# Fitting a nanobody to archaeal UbiX

An arginine sits on a helix of the archaeal flavin prenyltransferase UbiX, offering a positive tip for salt bridges and a long stem for packing. It belongs to a site built from helices and loops, and our binder for that site is a 117-residue nanobody. The structures here are computed, and every change in binding is a prediction rather than a measurement.

Target sequence: MTRRFIVGVSGASGMIYTVRLLQVLRGLKAEVHLILTRAAEKVLGNEGPLTVSQLKALASHCYDPEDLEAPIASGDFSHEGMVVAPCSMKTLAGIASGYSQNLLLRAADVALKEGRKLILVPRETPLNPIHLENMLKLARLGVVILPAMPAFYHKPENLSQLADFIVGKILDQLGVEHRLYRKWRQPSNLKGRKI

Starting nanobody: QVQLQESGGGLVQPGGSLRLSCAASGSIFDVIFLGWYRQAPGKQRELVAAIFSDGDTNYADSVKGRFTISRDNAKNTVYLQMNSLKPEDTAVYYCTALNLEYFKSYWGQGTQVTVSS

This is the structural model for those sequences.
């Protein structure tokens, strides 16, 4: 059975995580439903390196953020998880307040009400207390808050390897097996080792 | 640096065929996306066909069944076989690649295809 996911892209830096996630899911033959906000299109246009059309080509289906009649706007649309990567502070706030003004926000709101996996990849530096409070509120509702804060212990040699820490964590939360990075050793195995 | 060089464009009658080639040079490895885009006068650049690292392909609706994208990894070259050409296929055709290691997109300079009776 084909695994189905929703990927939302909002207006923050971090398109490398989205591109890598879409590449991996495509390689696994997953059915990916993609939504870009207008702000995401502007960020992609300003930062590159790929066009909106190149990003959309990686997905199975793409939706206009204003099309509230799209199948992903309904609880009847079955999927195994929704990822918002990158997740802007505007999108975070919209989800946290239940203000579903566009299709991305509506799909996230539906994921919450149907008890489906929802993963947000916020990218904002620094964070203010409003951002933190919104993240905490959503975390308490079972939303996975997965900030774009990659580790370096796998010693990445290029940008894709750096991104693979974040993408690997996303895939773990989606229940998708991967070998994008080595998992850190369990504490029970640290006896007699230097750290 | 990746450099992409298109060839094979030209003038052809409606119903005819052309085969575009895109030779890649430099360090083009582990690309996730190789594709052809086109731009007609006064229009935005649009996807024509793409081939992915897993061999899967994607085509614009307007060219499905008429155009075929393929790649030869040994020659580091991607091809676009264009059959049953129509006047609306007239455009500059651009080869593109998306490299993941350095998160960069590359474009060729384009090759003109003109379909005219």
């Amino acid at each position: 059975m084909t695994r189905r996911f929703i990927v939302g892209v909002s207006g923050a830096s971090g398109m490398i995580y989205t591109v890598r996630l879409l590449q991996v899911l495509r390689g696994l033959k997953a059915e990916v439903h993609l939504i870009l906000t207008r702000a995401a299109e502007k960020v992609l246009g300003n930062e590159g390196p790929l066009t909106v059309s190149q990003l959309k080509a990686l997905a199975s289906h793409c939706y206009d953020p204003e099309d509230l009649e799209a199948p992903i706007a309904s609880g009847d649309f079955s999927h195994e998880g929704m990822v918002v990567a990158p997740c802007s502070m505007k999108t975070l706030a919209g989800i946290a307040s239940g203000y579903s003004q566009n299709l991305l926000l509506r799909a996230a709101d539906v994921a919450l009400k149907e008890g489906r996996k929802l993963i947000l990849v916020p990218r904002e530096t620094p964070l203010n207390p409003i951002h933190l409070e919104n993240m905490l509120k959503l975390a308490r509702l079972g939303v996975v808050i997965l900030p774009a804060m990659p580790a370096f212990y796998h010693k990445p040699e290029n940008l894709s390897q750096l991104a693979d820490f974040i993408v690997g964590k996303i895939l773990d939360q989606l229940g998708v097996e991967h070998r994008l990075y080595r998992k850190w050793r369990q504490p029970s195995n640290l006896k007699g080792r230097k750290i | 640096q990746v450099q992409l060089q298109e060839s094979g464009g030209g003038l052809v009658q409606p119903g005819g065929s052309l085969r575009l080639s895109c030779a890649a040079s430099g360090s083009i490895f582990d690309v996730i996306f190789l594709g052809w885009y086109r731009q007609a006068p006064g229009k935005q650049r649009e996807l024509v066909a793409a081939i992915f690292s897993d061999g899967d392909t994607n085509y614009a609706d307007s060219v499905k069944g008429r155009f075929t994208i393929s790649r030869d990894n040994a020659k580091n070259t991607v091809y676009l076989q264009m059959n049953s050409l129509k006047p609306e296929d007239t455009a500059v055709y651009y080869c593109t690649a998306l490299n993941l290691e350095y998160f960069k997109s590359y474009w060729g300079q384009g090759t003109q295809v003109t379909v005219s009776s």

Numbering runs sequentially along each chain, without an antibody scheme. The arginine is target R26, which the binder meets with CDR2, while CDR3 lies against a hydrophobic patch nearby. Each round is compared with the parent sequence, the best design so far.

## Round 1: F103Q

Binder F103, in CDR3, packs against target M15, I16, V19, P49 and L50. Binding-wise, the F103Q variant is predicted to be severely impaired. No reliable bound structure emerges, but a polar amide is probably a poor substitute for a ring among such oily neighbors.

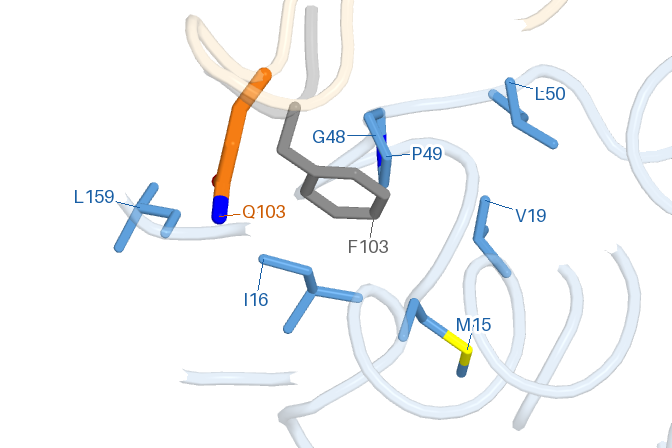
F103Q near target M15, I16, V19, P49 and L50, with the old side chain gray, the new one orange and target residues blue. Here and below, any dashes link polar atoms that lie close in one sampled model; a bond that most other predictions lack is treated as absent in the text.

## Round 2: Y102W

Binder Y102, also in CDR3, only grazes target L159. The predicted effect of Y102W on binding is neutral, so the parent stays. Tryptophan packs against target N158, while binder S105 loses its hydrogen bond to target Q54. The gain and loss may cancel.

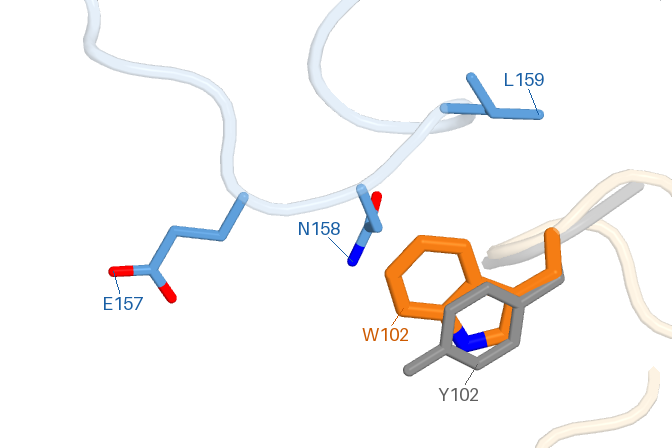
Y102W beside target E157, N158 and L159.

## Round 3: S53N+T57S+L100T

In the binder's CDR2, S53 brushes target Q23 and T57 brushes target R26. CDR3's L100 packs against target V19 and R20. Given all three mutations, predicted binding drops.

Binder N53 still brushes Q23, S57 has no lasting contact, and T100 merely skims target Q23 and S160. Lost leucine packing is a plausible cause, though the mutations cannot be separated.

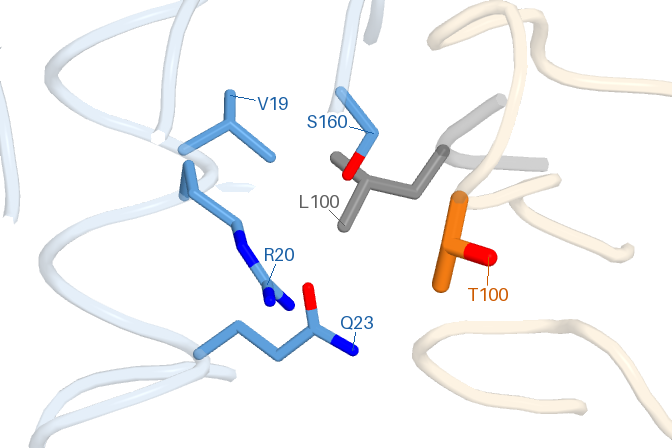
L100T among target V19, R20, Q23 and S160.

## Round 4: L100F

This time binder L100, resting on target V19 and R20, changes alone. Given L100F, the binder is predicted to bind worse.

The ring packs on target R20 and S160 but leaves V19. Binder E101 loses its backbone hydrogen bond to target L159, and binder F103 trades target M15 and L50 for L159 and S160. The bulkier residue seems to displace the loop.

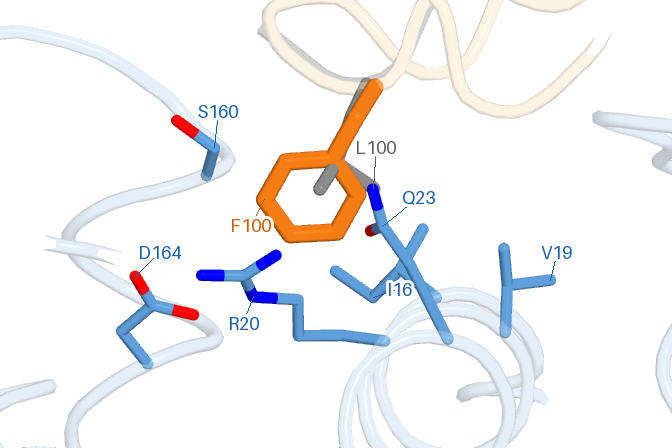
L100F near target V19, R20, Q23 and S160.

## Round 5: F33W

Binder F33, in CDR1, lies against target Q54 and A57. F33W yields a binder expected to grip less firmly than the parent.

Tryptophan keeps both partners, but binder S105 loses its hydrogen bond to target Q54 and binder D56 switches its salt bridge from target R26 to K29. The larger ring may unsettle the surrounding fit.

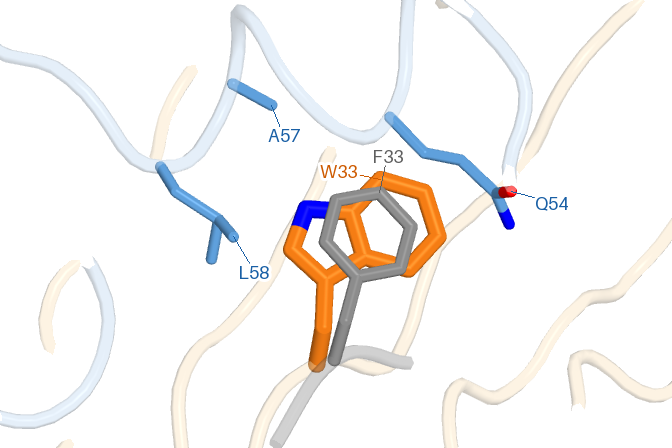
F33W against target Q54, A57 and L58.

## Round 6: F103V

Binder F103 spans the target patch from M15 to L50. If you make F103V, predicted binding goes down.

Valine reaches target I16, V19 and P49 but misses M15 and L50, and binder E101 and S105 lose their hydrogen bonds to the target. Taken with glutamine, this suggests the position needs both hydrophobicity and reach.

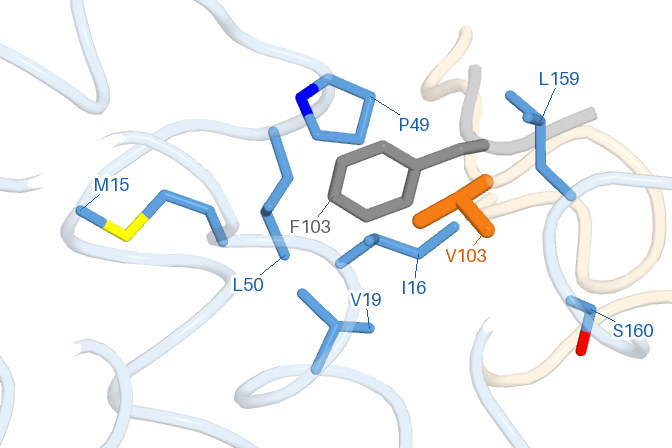
F103V facing target M15, I16, V19, P49 and L50.

## Round 7: F52Y+L100K+E101F

Binder F52, in CDR2, packs on target R26, A57 and L58. Binder L100 covers target V19 and R20, while E101 touches target N158 and bonds to the L159 backbone. Binding-wise, the triple variant is predicted to be impaired.

There is no dependable bound structure to inspect. Lysine could be repelled by target R20, but any of the three might be responsible.

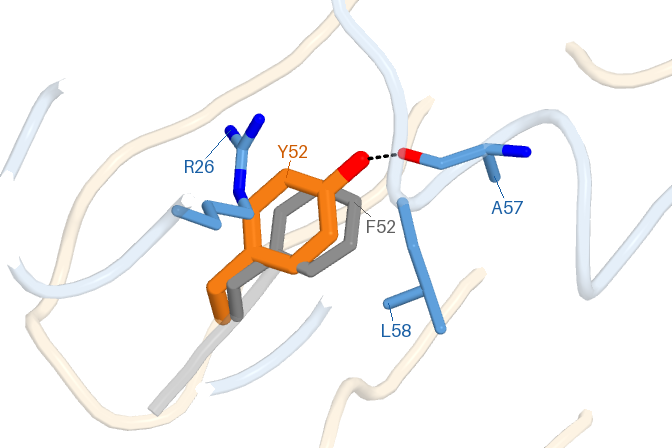
F52Y beside target R26, A57 and L58.

## Round 8: S105N

Binder S105, in CDR3, packs on target P49 and hydrogen-bonds to target Q54. The computed verdict on S105N is favorable, making it the new parent.

Asparagine keeps the same partners, so the contacts do not explain the gain. Its longer amide may simply meet Q54 at a better angle.

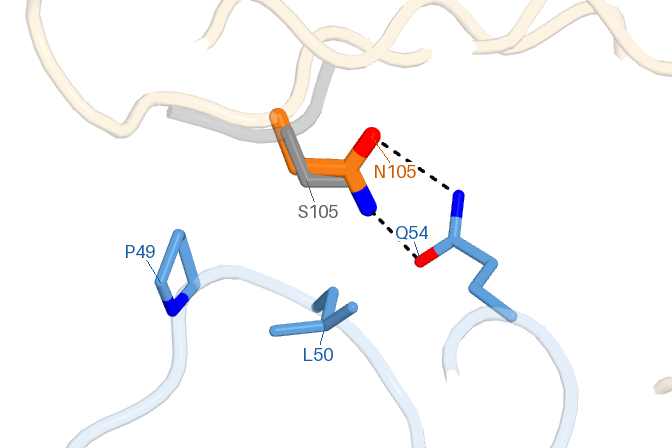
S105N near target P49, L50 and Q54.

## Round 9: F29A+N58R+E101D

Binder F29, in CDR1, makes no sustained target contact, and CDR2's N58 grazes target A57. Binder E101 meets target N158 and the L159 backbone. With these mutations, predicted binding rises, and all three carry forward.

Binder A29 stays clear of the target, R58 lightly touches target K56, A57 and A59, and D101 preserves the glutamate's contacts. In the binder framework, Y37 gains a hydrogen bond to target T51 and L47 packs on target S53, though binder D54 loses a salt bridge to target K29. The framework may sit more snugly, but no single mutation can take the credit.

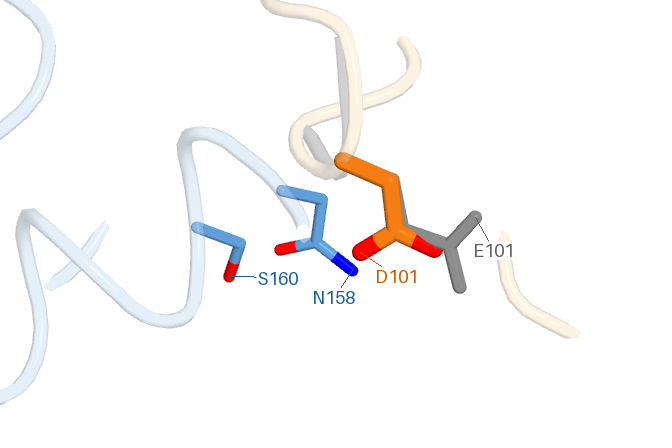
E101D beside target N158 and S160.

## Round 10: L100I

Binder L100 now packs on target V19 and R20 and shares a backbone hydrogen bond with target S160. Given L100I, the binder is expected to bind about as well, and the parent is retained.

Isoleucine packs against all three, without that hydrogen bond. A medium aliphatic side chain seems to suffice here.

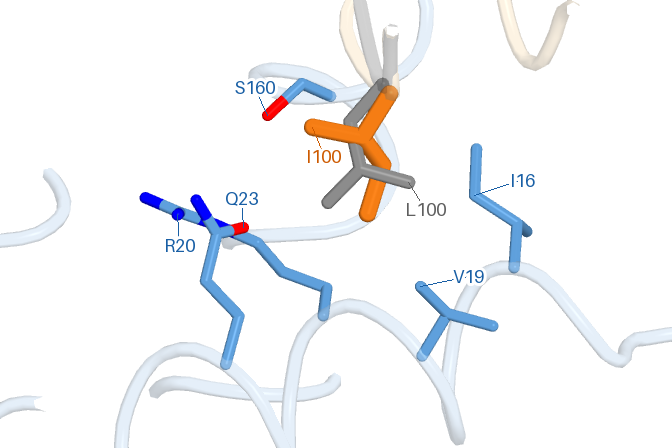
L100I among target V19, R20, Q23 and S160.

## Round 11: F33Y

In the current parent, binder F33 packs on target Q54. F33Y yields a binder predicted to grip far less firmly.

Tyrosine adds a hydrogen bond to Q54, but binder Y37 and L47 lose their new contacts with target T51 and S53. As with tryptophan, enlarging this ring appears to disturb neighboring interactions, and one more hydrogen bond does not compensate.

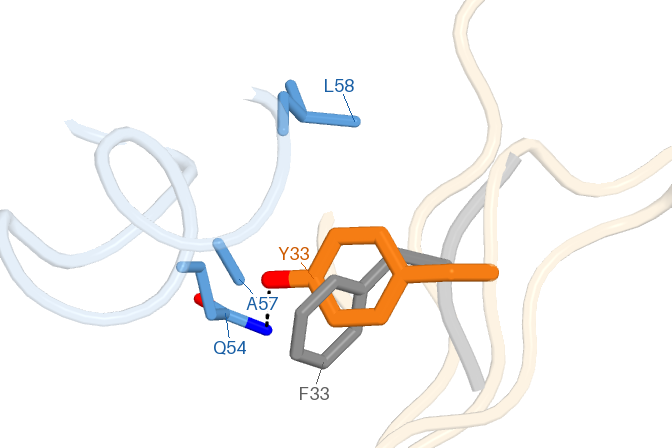
F33Y against target Q54, A57 and L58.

## Round 12: F52W

Binder F52 rests on target R26, A57 and L58. If you make F52W, predicted binding falls sharply.

Tryptophan touches the same residues, yet binder D54 loses a salt bridge to R26, and the framework contacts from Y37 to target T51 and L47 to target S53 disappear. The extra bulk may prop the surfaces apart.

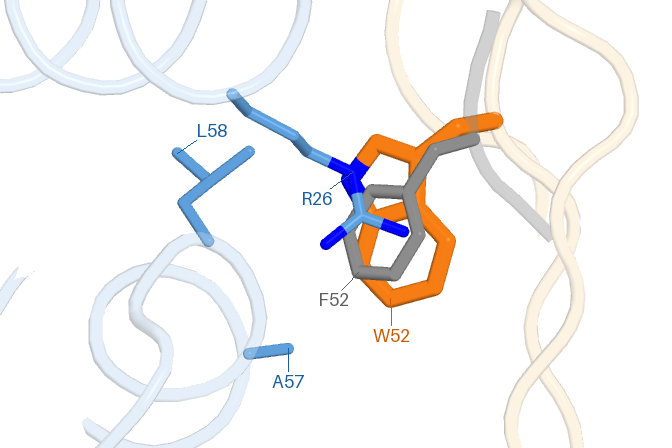
F52W facing target R26, A57 and L58.

## Round 13: D56V

Binder D56, in CDR2, forms a salt bridge with target R26. Binding-wise, D56V is expected to leave the design impaired.

Valine packs against the arginine but cannot pair with its charge, which probably accounts for the loss.

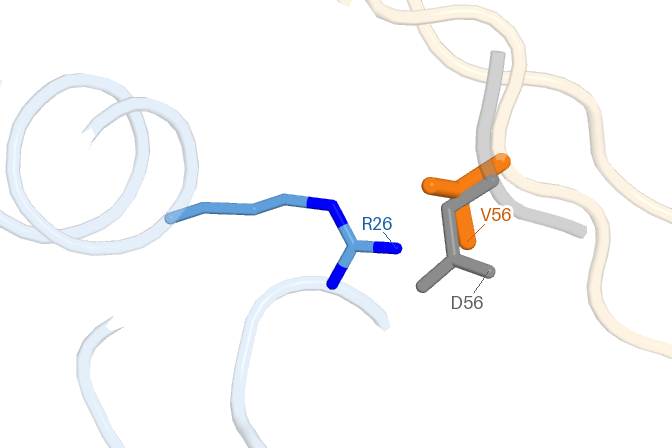
D56V beside target R26.

## Round 14: F52L

We return to binder F52 and its contacts with target R26, A57 and L58. The predicted effect of F52L is favorable, and it joins the parent sequence.

Leucine keeps R26 and A57 while giving up L58. Together with the tryptophan result, this suggests a cramped spot where a smaller hydrophobic residue fits more comfortably.

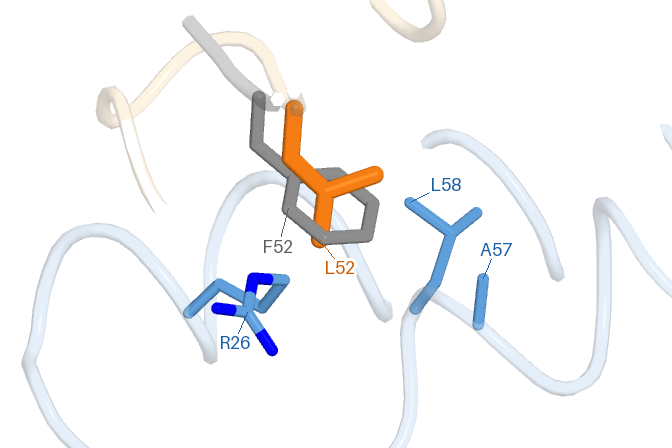
F52L near target R26, A57 and L58.

## Round 15: I32T+T96Q+F103Y

Binder I32, in CDR1, packs on target Q23 and L58. In CDR3, T96 skims target Q54, and F103 covers target M15, I16, P49 and L50. Given these mutations, predicted binding drops steeply.

Each new residue makes a hydrogen bond: T32 to target Q23, Q96 to target Q54, and Y103 to the backbone of target I16. However, packing on target L58 and M15 is lost, as is binder Y37's bond to target S53. Polar groups may cost more to bury than they return, though the blame cannot be divided.

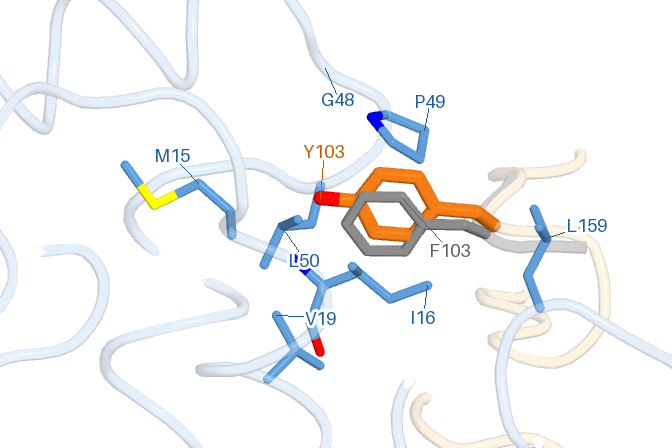
F103Y among target M15, I16, V19, P49 and L50.

## The final design

The best design comes from round 14 and carries F29A+F52L+N58R+E101D+S105N. It is predicted to bind far better than the starting nanobody, with a confidently modelled interface.

Final sequence: QVQLQESGGGLVQPGGSLRLSCAASGSIADVIFLGWYRQAPGKQRELVAAILSDGDTRYADSVKGRFTISRDNAKNTVYLQMNSLKPEDTAVYYCTALNLDYFKNYWGQGTQVTVSS

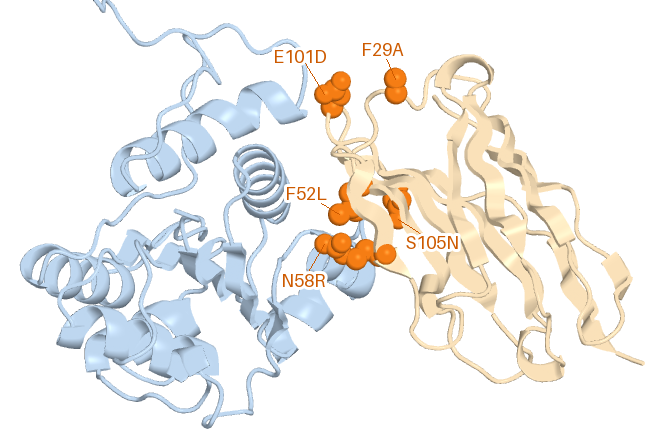
The final complex, with the target pale blue, the binder pale orange and side chains that differ from the start shown as orange spheres.

## What this target wants

The predictions favor phenylalanine at binder position 103, covering target M15, I16, P49 and L50, and leucine or isoleucine at 100, against target V19 and R20. Around target R26, they favor a compact leucine at binder 52 and a negative charge at 56, with binder D54 supplying a second salt bridge.

Near target Q54, the preferred binder residues are phenylalanine at 33 and asparagine at 105. The best model also has binder Y37 hydrogen-bonding to target T51 and S53, and the backbone of binder 101 bonding to target L159.

The predictions argue against larger rings at binder 33 and 52, phenylalanine at 100, a small or polar residue at 103, and losing the charge at 56. They also caution against adding hydrogen bonds at the expense of existing packing.